The starting design was an 80-residue minibinder against the selenocysteinyl-tRNA-specific translation factor of Gammaproteobacteria, possibly represented here by a single domain.

Target: MLAGVGGIDHALLVVACDDGVMAQTREHLAILQLTGNPMLTVALTKADRVDEARVNEVERQVKEVLREYGFAEAKLFITAATEGRGIDALREHLLQLPERGARQPT

Starting design: QAAARRRLAARRNVILVGPFSPRRRRRIFRLLRLLLGPIVPEDAEEVSRRPSSPRAIARRLARVARRRPGGPTLVVLDAA

Structure prediction before any mutation:
């Protein structure tokens, strides 16, 4: 009887590069698993506040945690809103999520 | 550019997992406006992490998502 209730289609996890992976990061991923493993996108924010070695370290740590929780296919975008870094690419990605089964013309 | 912005603005049910400090809330909405186009607080619902367990929060998210008609639902979680 109850058909396809309006569940969570997509999630955006925001992780600031100066903070890195926190206890709340794992809690958020556990929550997402329990809602039915929606498509997940990750924004690594404030990349302008740290050097590139730190950005790379946080990216690696986040990918490890994503894999641990079953979200290894999630896309990560490095962003710095003050510089516009990564914003266009992230926006374009989010625009296409409702049609992820359709091929993109790239 | 304006046409792309109009498409973005039309079409997502946004749920924020809070609570957020006022500063963090401003930062989240600033980011969402860059990503999704014009968004006002009425376009987003906030679900509190007041219940401590992930399972309780997940049930609340599902309940809120079911209540919101229309297009796809995006949940935004700020880990810091």
């Amino acid at each position: 009887m109850l058909a396809g209730v309006g569940g969570i289609d997509h999630a955006l996890l925001v992780v600031a590069c100066d903070d890195g992976v926190m206890a709340q990061t794992r809690e958020h991923l556990a929550i997402l698993q329990l809602t039915g493993n929606p498509m997940l996108t990750v924004a690594l924010t404030k990349a302008d506040r740290v050097d590139e070695a730190r950005v790379n370290e946080v990216e690696r740590q986040v990918k490890e945690v994503l894999r641990e929780y079953g979200f290894a296919e999630a896309k990560l975008f490095i962003t710095a809103a003050t510089e516009g870094r990564g914003i266009d690419a992230l926006r374009e990605h989010l625009l296409q999520l409702p049609e992820r089964g359709a091929r993109q013309p790239t | 550019q304006a046409a792309a912005r109009r498409r973005l603005a039309a079409r997502r049910n946004v749920i924020l997992v809070g609570p957020f400090s006022p500063r963090r809330r401003r930062r989240i909405f600033r980011l969402l406006r860059l990503l999704l186009g014009p968004i006002v607080p009425e376009d987003a619902e906030e679900v509190s992490r007041r219940p401590s367990s992930p399972r309780a929060i997940a049930r609340r998210l599902a309940r809120v998502a079911r209540r919101r008609p229309g297009g796809p639902t995006l949940v935004v979680l700020d880990a810091a």

The binder's third strand and the following loop paired with the target's backbone from Asp9 to Val14. Its first helix lay against target Ile87 to Leu94, its second covered target Ala30 to Thr35, and its Arg49 formed a salt bridge with target Glu27. All structures and binding effects described here were computed, not measured. Throughout, mutated residues are the binder's, and the partners they touch are the target's.

Trial 1, p.Pro54Trp/p.Ala58Met/p.Ala79Tyr, enlarged residues that touched Ala30 and Ile31, Leu34, and Val14 and Thr25, respectively. What it produced was much weaker predicted binding. The pose shifted, and Tyr79 met Gln24 but lost the backbone hydrogen bond to Val14, suggesting too much bulk.

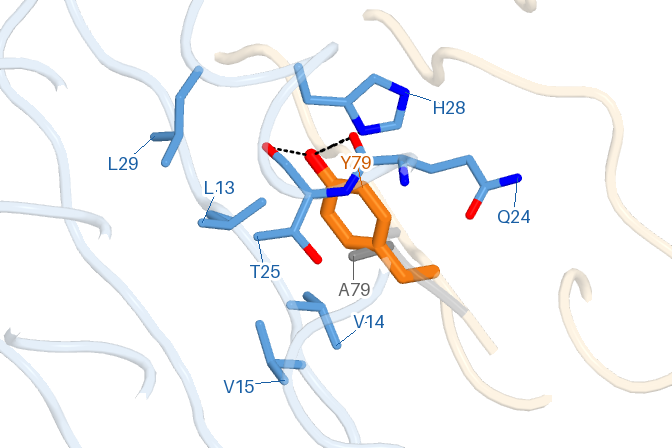
Mutation p.Ala79Tyr near target Val14, Gln24 and Thr25, with the old side chain gray, the new orange and target residues blue. These views use one predicted model apiece and draw its polar contacts as dashes; the text counts only contacts that most of the models share.

Trial 2, p.Ala65Ser/p.Val75Tyr/p.Val76Met, changed a Gly7 contact and two strand valines, of which Val75 paired with His10 and Leu12. For this binder, the set hindered predicted binding. Tyr75 lost those bonds while Met76 paired with Leu12 and Val14, so the strand had probably slipped.

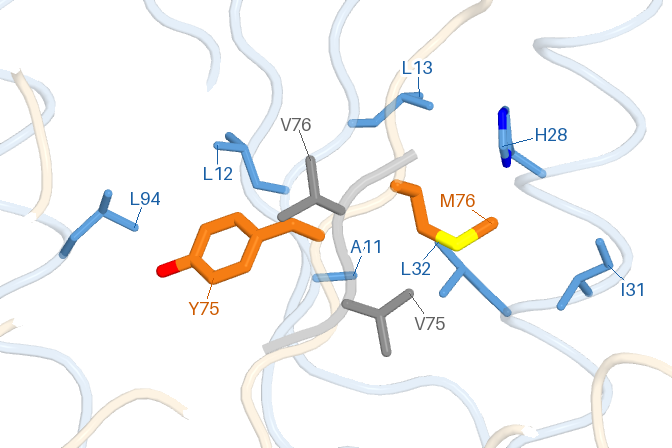
Mutations p.Val75Tyr/p.Val76Met near target Leu12, His28 and Leu32.

In trial 3, p.Ala65Leu/p.Arg67Glu/p.Pro72Arg, Ala65 had touched Gly7, Pro72 Asp9, and Arg67 nothing steadily. The computed verdict: it seemed to hurt binding. Leu65 added Ile8, and Arg72 left Asp9 for Leu94, Leu97 and Glu99. Losing proline may have loosened the strand's entrance.

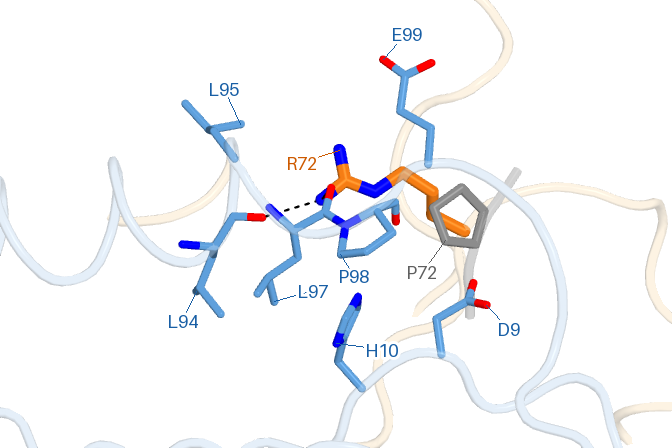
Mutation p.Pro72Arg near target Asp9, Leu97 and Glu99.

Trial 4, p.Arg12Trp/p.Ala58Leu/p.Ala79Trp, replaced residues that respectively grazed Leu94, touched Leu34 and bonded to Val14. The result was weaker modelled binding. All three found additional partners, but Trp79 reached Met22, Gln24 and His28 without the Val14 bond, perhaps a poor exchange.

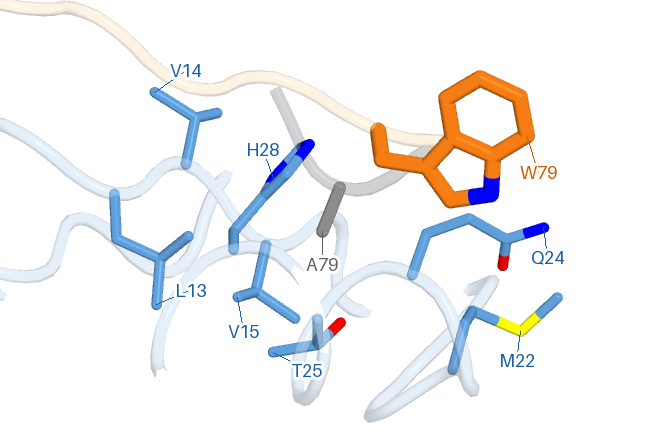
Mutation p.Ala79Trp near target Met22, Gln24 and His28.

Trial 5, p.Leu31Phe/p.Ala62Val/p.Val76Ala, altered residues with only glancing contacts, including Ile87, Gly6 and Leu12. These mutations were predicted to hinder binding. Phe31 settled against Ala43, Thr45 and Ile87, and Val62 against Thr35, gains that did not explain the loss.

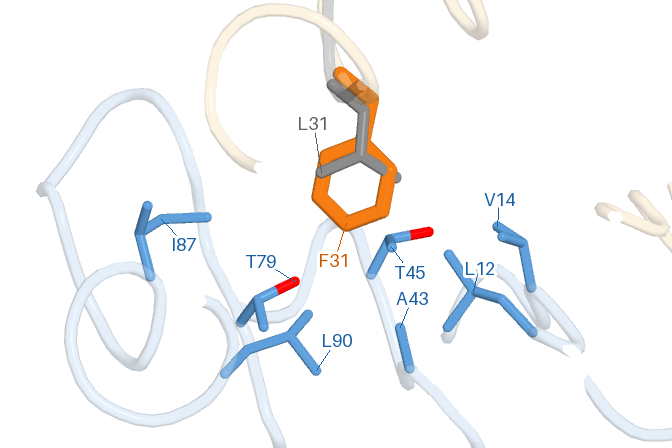
Mutation p.Leu31Phe near target Ala43, Thr45 and Ile87.

Trial 6, p.Arg12Lys/p.Ile15Lys/p.Asp78Ala, changed faint contacts with Leu94 and Ile8, plus Asp78, which touched Val14 and bonded through its backbone to His28. In the prediction, it seemed to hurt binding badly. That bond and both faint contacts vanished as the pose shifted. Lysine at hydrophobic position 15 may have disturbed the binder's fold.

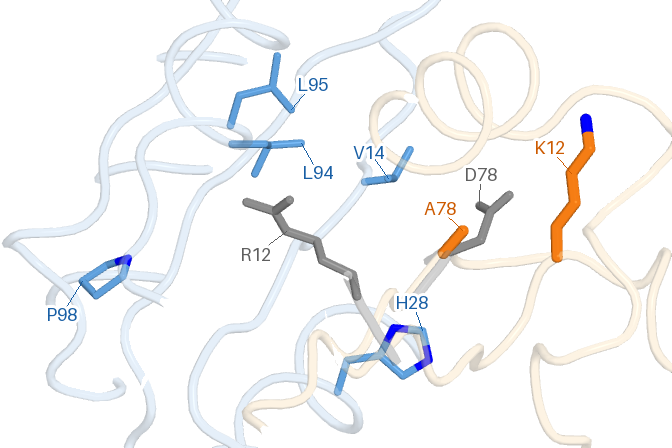
Mutations p.Arg12Lys/p.Asp78Ala near target Val14, His28 and Leu94.

Trial 7, p.Leu34Arg/p.Leu35Ile/p.Thr73Val, replaced two leucines facing the Ile87 to Leu94 stretch and a threonine paired with Asp9 and His10. What emerged was essentially unaltered predicted binding. Arg34 added hydrogen bonds to Ala81 and Arg91, while the helix packing and strand pairing survived, which probably explained the tolerance. The starting design remained the current lead.

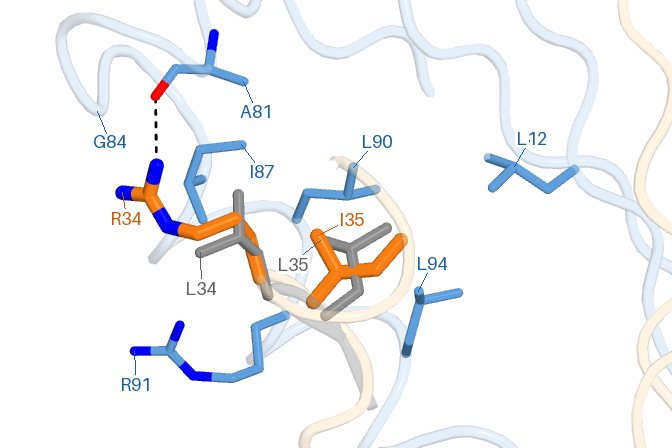
Mutations p.Leu34Arg/p.Leu35Ile near target Ala81, Ile87 and Arg91.

In trial 8, p.Ala2Pro/p.Arg12Phe/p.Asp78Tyr, Ala2 had no steady partner, Arg12 had grazed Leu94, and Asp78 had met Val14 and His28. For this binder, the combination helped predicted binding, and it became the current lead. Phe12 only brushed the target and Tyr78 kept Val14, but binder Arg11 gained a salt bridge to Glu99 and a bond to Leu95's backbone. The benefit may have been indirect.

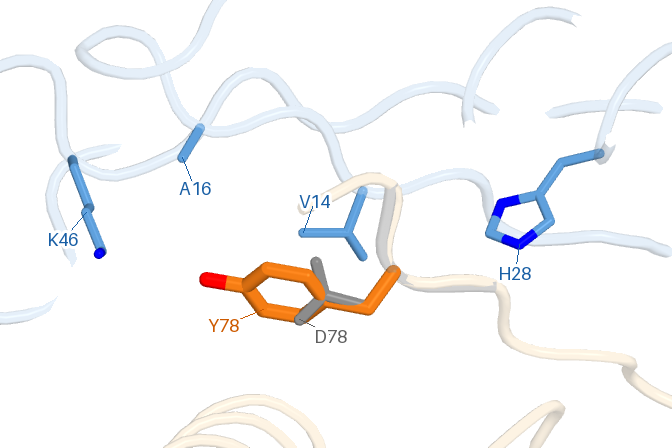
Mutation p.Asp78Tyr near target Val14, His28 and Lys46.

Trial 9, p.Phe12Leu/p.Arg30Ala/p.Leu77Lys, changed two marginal contacts and Leu77, which paired with Leu12 and Val14 and lay against His28 and Leu32. The computed verdict: it seemed to hurt binding severely. No reliable pose emerged, plausibly because lysine brought charge to a largely hydrophobic site.

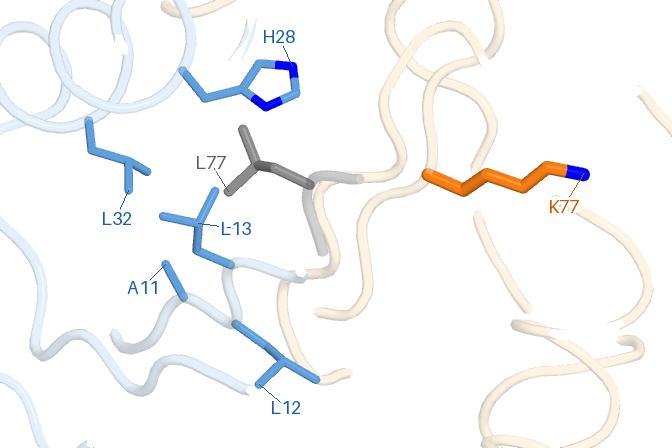
Mutation p.Leu77Lys, laid onto the earlier design's pose, near target His28 and Leu32.

Trial 10, p.Arg11Leu/p.Leu35Ile/p.Ala80Pro, replaced partners of Glu99, the Ile87 helix and Asp19. What it produced was about the same modelled binding, and it was not kept. Ile35 held most of its contacts, Pro80 met Gln24, and Leu11 disengaged, suggesting that Arg11's bonds were dispensable.

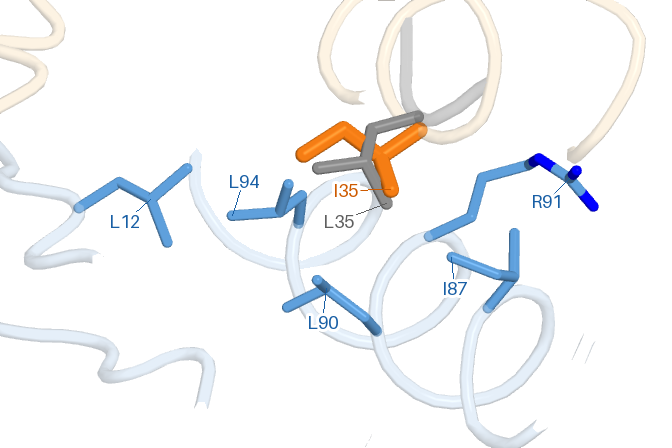
Mutation p.Leu35Ile near target Ile87, Leu90 and Leu94.

Trial 11, p.Ile57Val/p.Ala62Leu/p.Ala80Pro, changed residues resting on Ile31, Val5 and Asp19. It helped predicted binding, and all three mutations entered the current lead. Val57 kept Ile31, Pro80 met Gln24, and both Leu62 and binder Leu61 settled on Thr35. A snugger second helix was a plausible cause, though no mutation was tested alone.

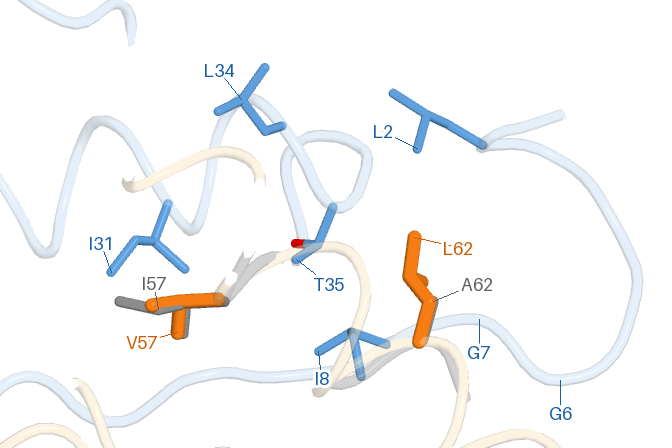
Mutations p.Ile57Val/p.Ala62Leu near target Ile31, Leu34 and Thr35.

In trial 12, p.Gln1Pro/p.Arg24Lys/p.Arg66Ala, only Arg66 had even brushed the target, at Gly6. The set seemed not to matter for computed binding and was left behind. The new residues stayed equally peripheral, the likely reason.

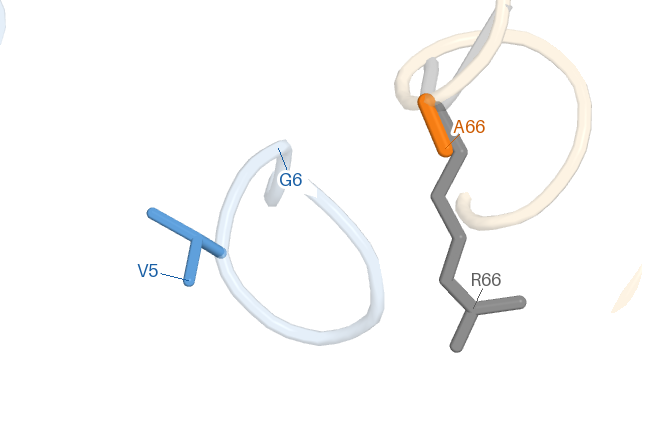
Mutation p.Arg66Ala near target Val5 and Gly6.

Trial 13, p.Arg49Ala/p.Ala65Val/p.Tyr78His, replaced the partners of Glu27, Gly7 and Val14. The result was far weaker predicted binding. His78 kept Val14, but the salt bridge disappeared, Val65 only skimmed Gly7, and binder Leu61 left Thr35. Lost charge pairing and poorer helix seating may both have contributed.

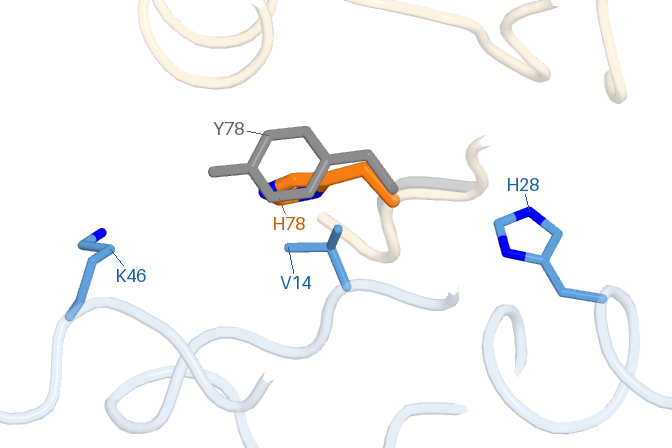
Mutation p.Tyr78His near target Val14, His28 and Lys46.

Trial 14, p.Arg49Val/p.Val75Ala/p.Tyr78Phe, changed side chains that met Glu27, Ile8 and Val14. For this binder, it greatly hindered modelled binding. Phe78 stayed on Val14, and Ala75 kept its backbone bonds but lost Ile8. The missing salt bridge was again a suspect.

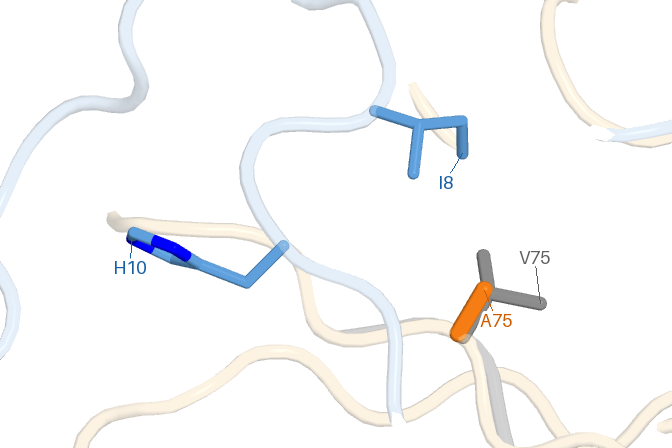
Mutation p.Val75Ala near target Ile8 and His10.

Trial 15, p.Arg11Leu/p.Arg49Thr/p.Arg66Ala, removed arginines that bonded to Leu95 and Leu97, bridged to Glu27 and grazed Gly6. In the prediction, it seemed to hurt binding greatly. Those bonds went, as did binder Ala79's bond to Val14. Since the other two mutations had appeared in neutral trials, losing Arg49 was the likeliest cause.

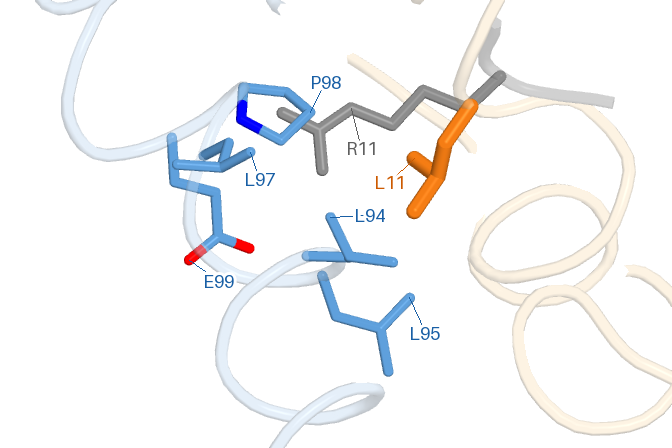
Mutation p.Arg11Leu near target Leu95, Leu97 and Glu99.

Trial 16, p.Leu8Val/p.Ala58Pro/p.Tyr78Asp, altered contacts with Leu94 and Leu95, Leu34, and Val14. What it produced was weaker computed binding. Val8 lost Leu94, Pro58 added Ile31, and Asp78 kept Val14. Proline may have strained the second helix, although undoing Tyr78 could also have mattered.

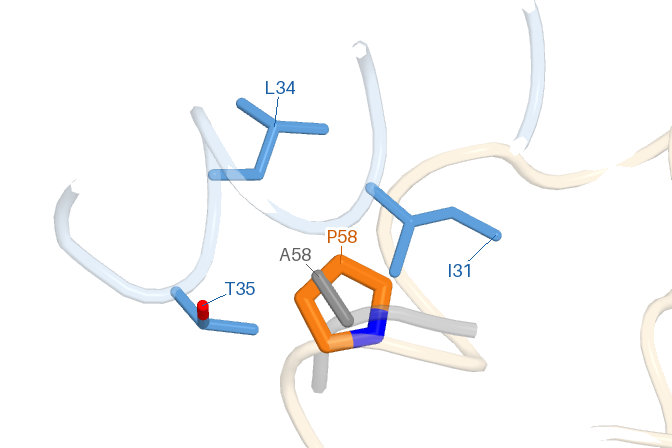
Mutation p.Ala58Pro near target Ile31, Leu34 and Thr35.

Trial 17, p.Ala58Ile/p.Ala65His/p.Ala79Phe, enlarged alanines that met Leu34, Gly7 and Val14. It was predicted to hinder binding strongly. Ile58 reached Thr35 while binder Leu61 and Leu62 lost it, His65 bonded to Gly7, and Phe79 met Gln24. Backbone bonds to target Asp9 and Val14 were lost, suggesting that crowding frayed both ends of the pairing.

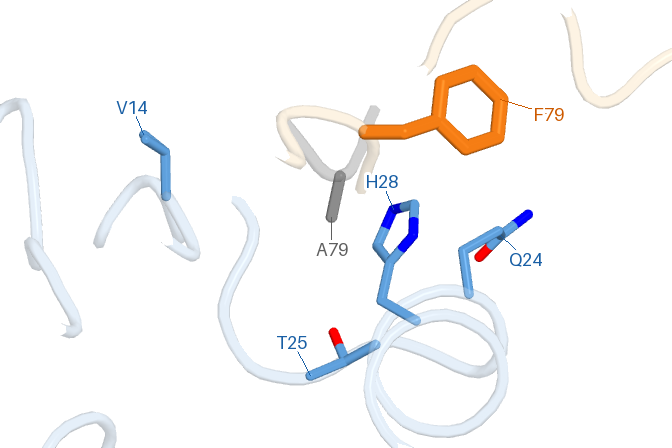
Mutation p.Ala79Phe near target Val14, Gln24 and His28.

Trial 18, p.Arg27Lys/p.Pro54Glu/p.Leu77Asn, changed residues lying against Lys46, Ala30, and His28 and Leu32. The computed verdict: it seemed to hurt binding badly. Lys27 still faced a like charge and Glu54 moved to Ile31. Asn77 stayed paired and bonded to His28 but lost Leu32, again suggesting that this site favored a hydrophobic side chain.

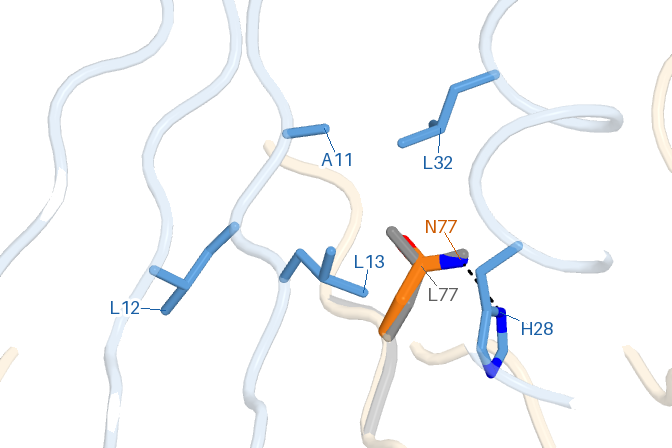
Mutation p.Leu77Asn near target Leu13, His28 and Leu32.

Trial 19, p.Leu34Met/p.Pro69Trp/p.Leu74Val, replaced partners of Ala81 and Ile87, Arg100, and His10 and Ala11. The outcome was weaker predicted binding. Met34 kept its contacts, but Trp69 traded the Arg100 hydrogen bond for contact with Arg103, and Val74 only skimmed the target strand. Either loss could have been responsible.

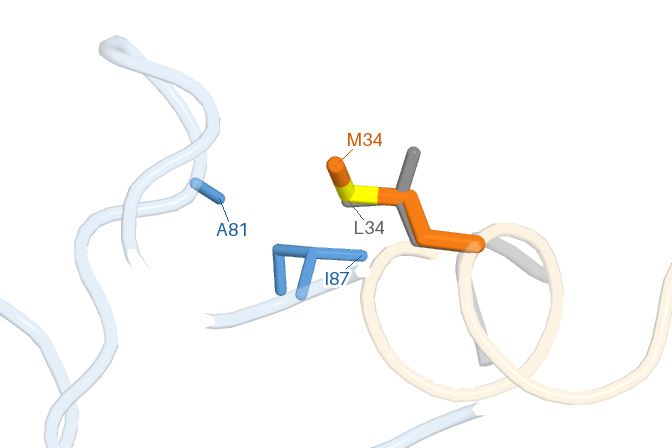
Mutation p.Leu34Met near target Ala81 and Ile87.

The best design overall came from trial 11 and carried p.Ala2Pro/p.Arg12Phe/p.Ile57Val/p.Ala62Leu/p.Asp78Tyr/p.Ala80Pro. It was predicted to bind better than the start, with a confidently modelled interface.

Final design: QPAARRRLAARFNVILVGPFSPRRRRRIFRLLRLLLGPIVPEDAEEVSRRPSSPRAVARRLLRVARRRPGGPTLVVLYAP

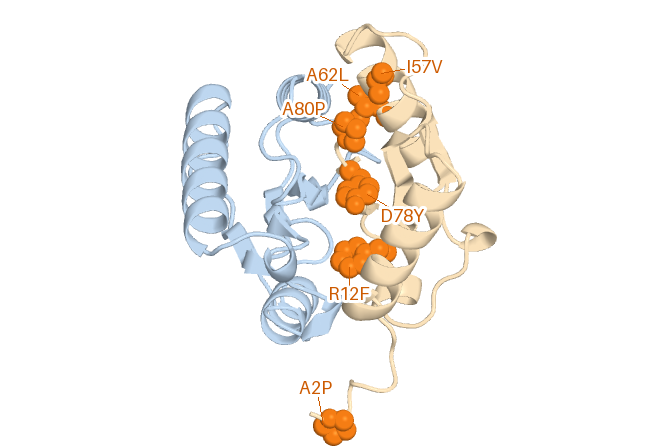
The final complex, with the target pale blue, the binder pale orange and side chains that differ from the start as orange spheres.

The predictions favored a binder whose residues 73 to 79 stayed paired with target Asp9 to Val14, with hydrophobic Leu74, Val75 and Leu77 supplying the packing. They also favored a positive Arg49 opposite target Glu27, an aliphatic residue at binder position 35 against target Leu90 and Leu94, and leucines at 61 and 62 over target Thr35. Binder Phe12 and Tyr78 belonged to an improved combination, but because mutations came in groups, each single-position preference remained an inference.

The changes to avoid in the binder were removing Arg49, making position 77 polar or charged, placing aromatics at 75 or 79, and replacing the small alanines at 58 and 65. Extra side-chain contacts did not rescue predicted binding when the strand pairing was disrupted.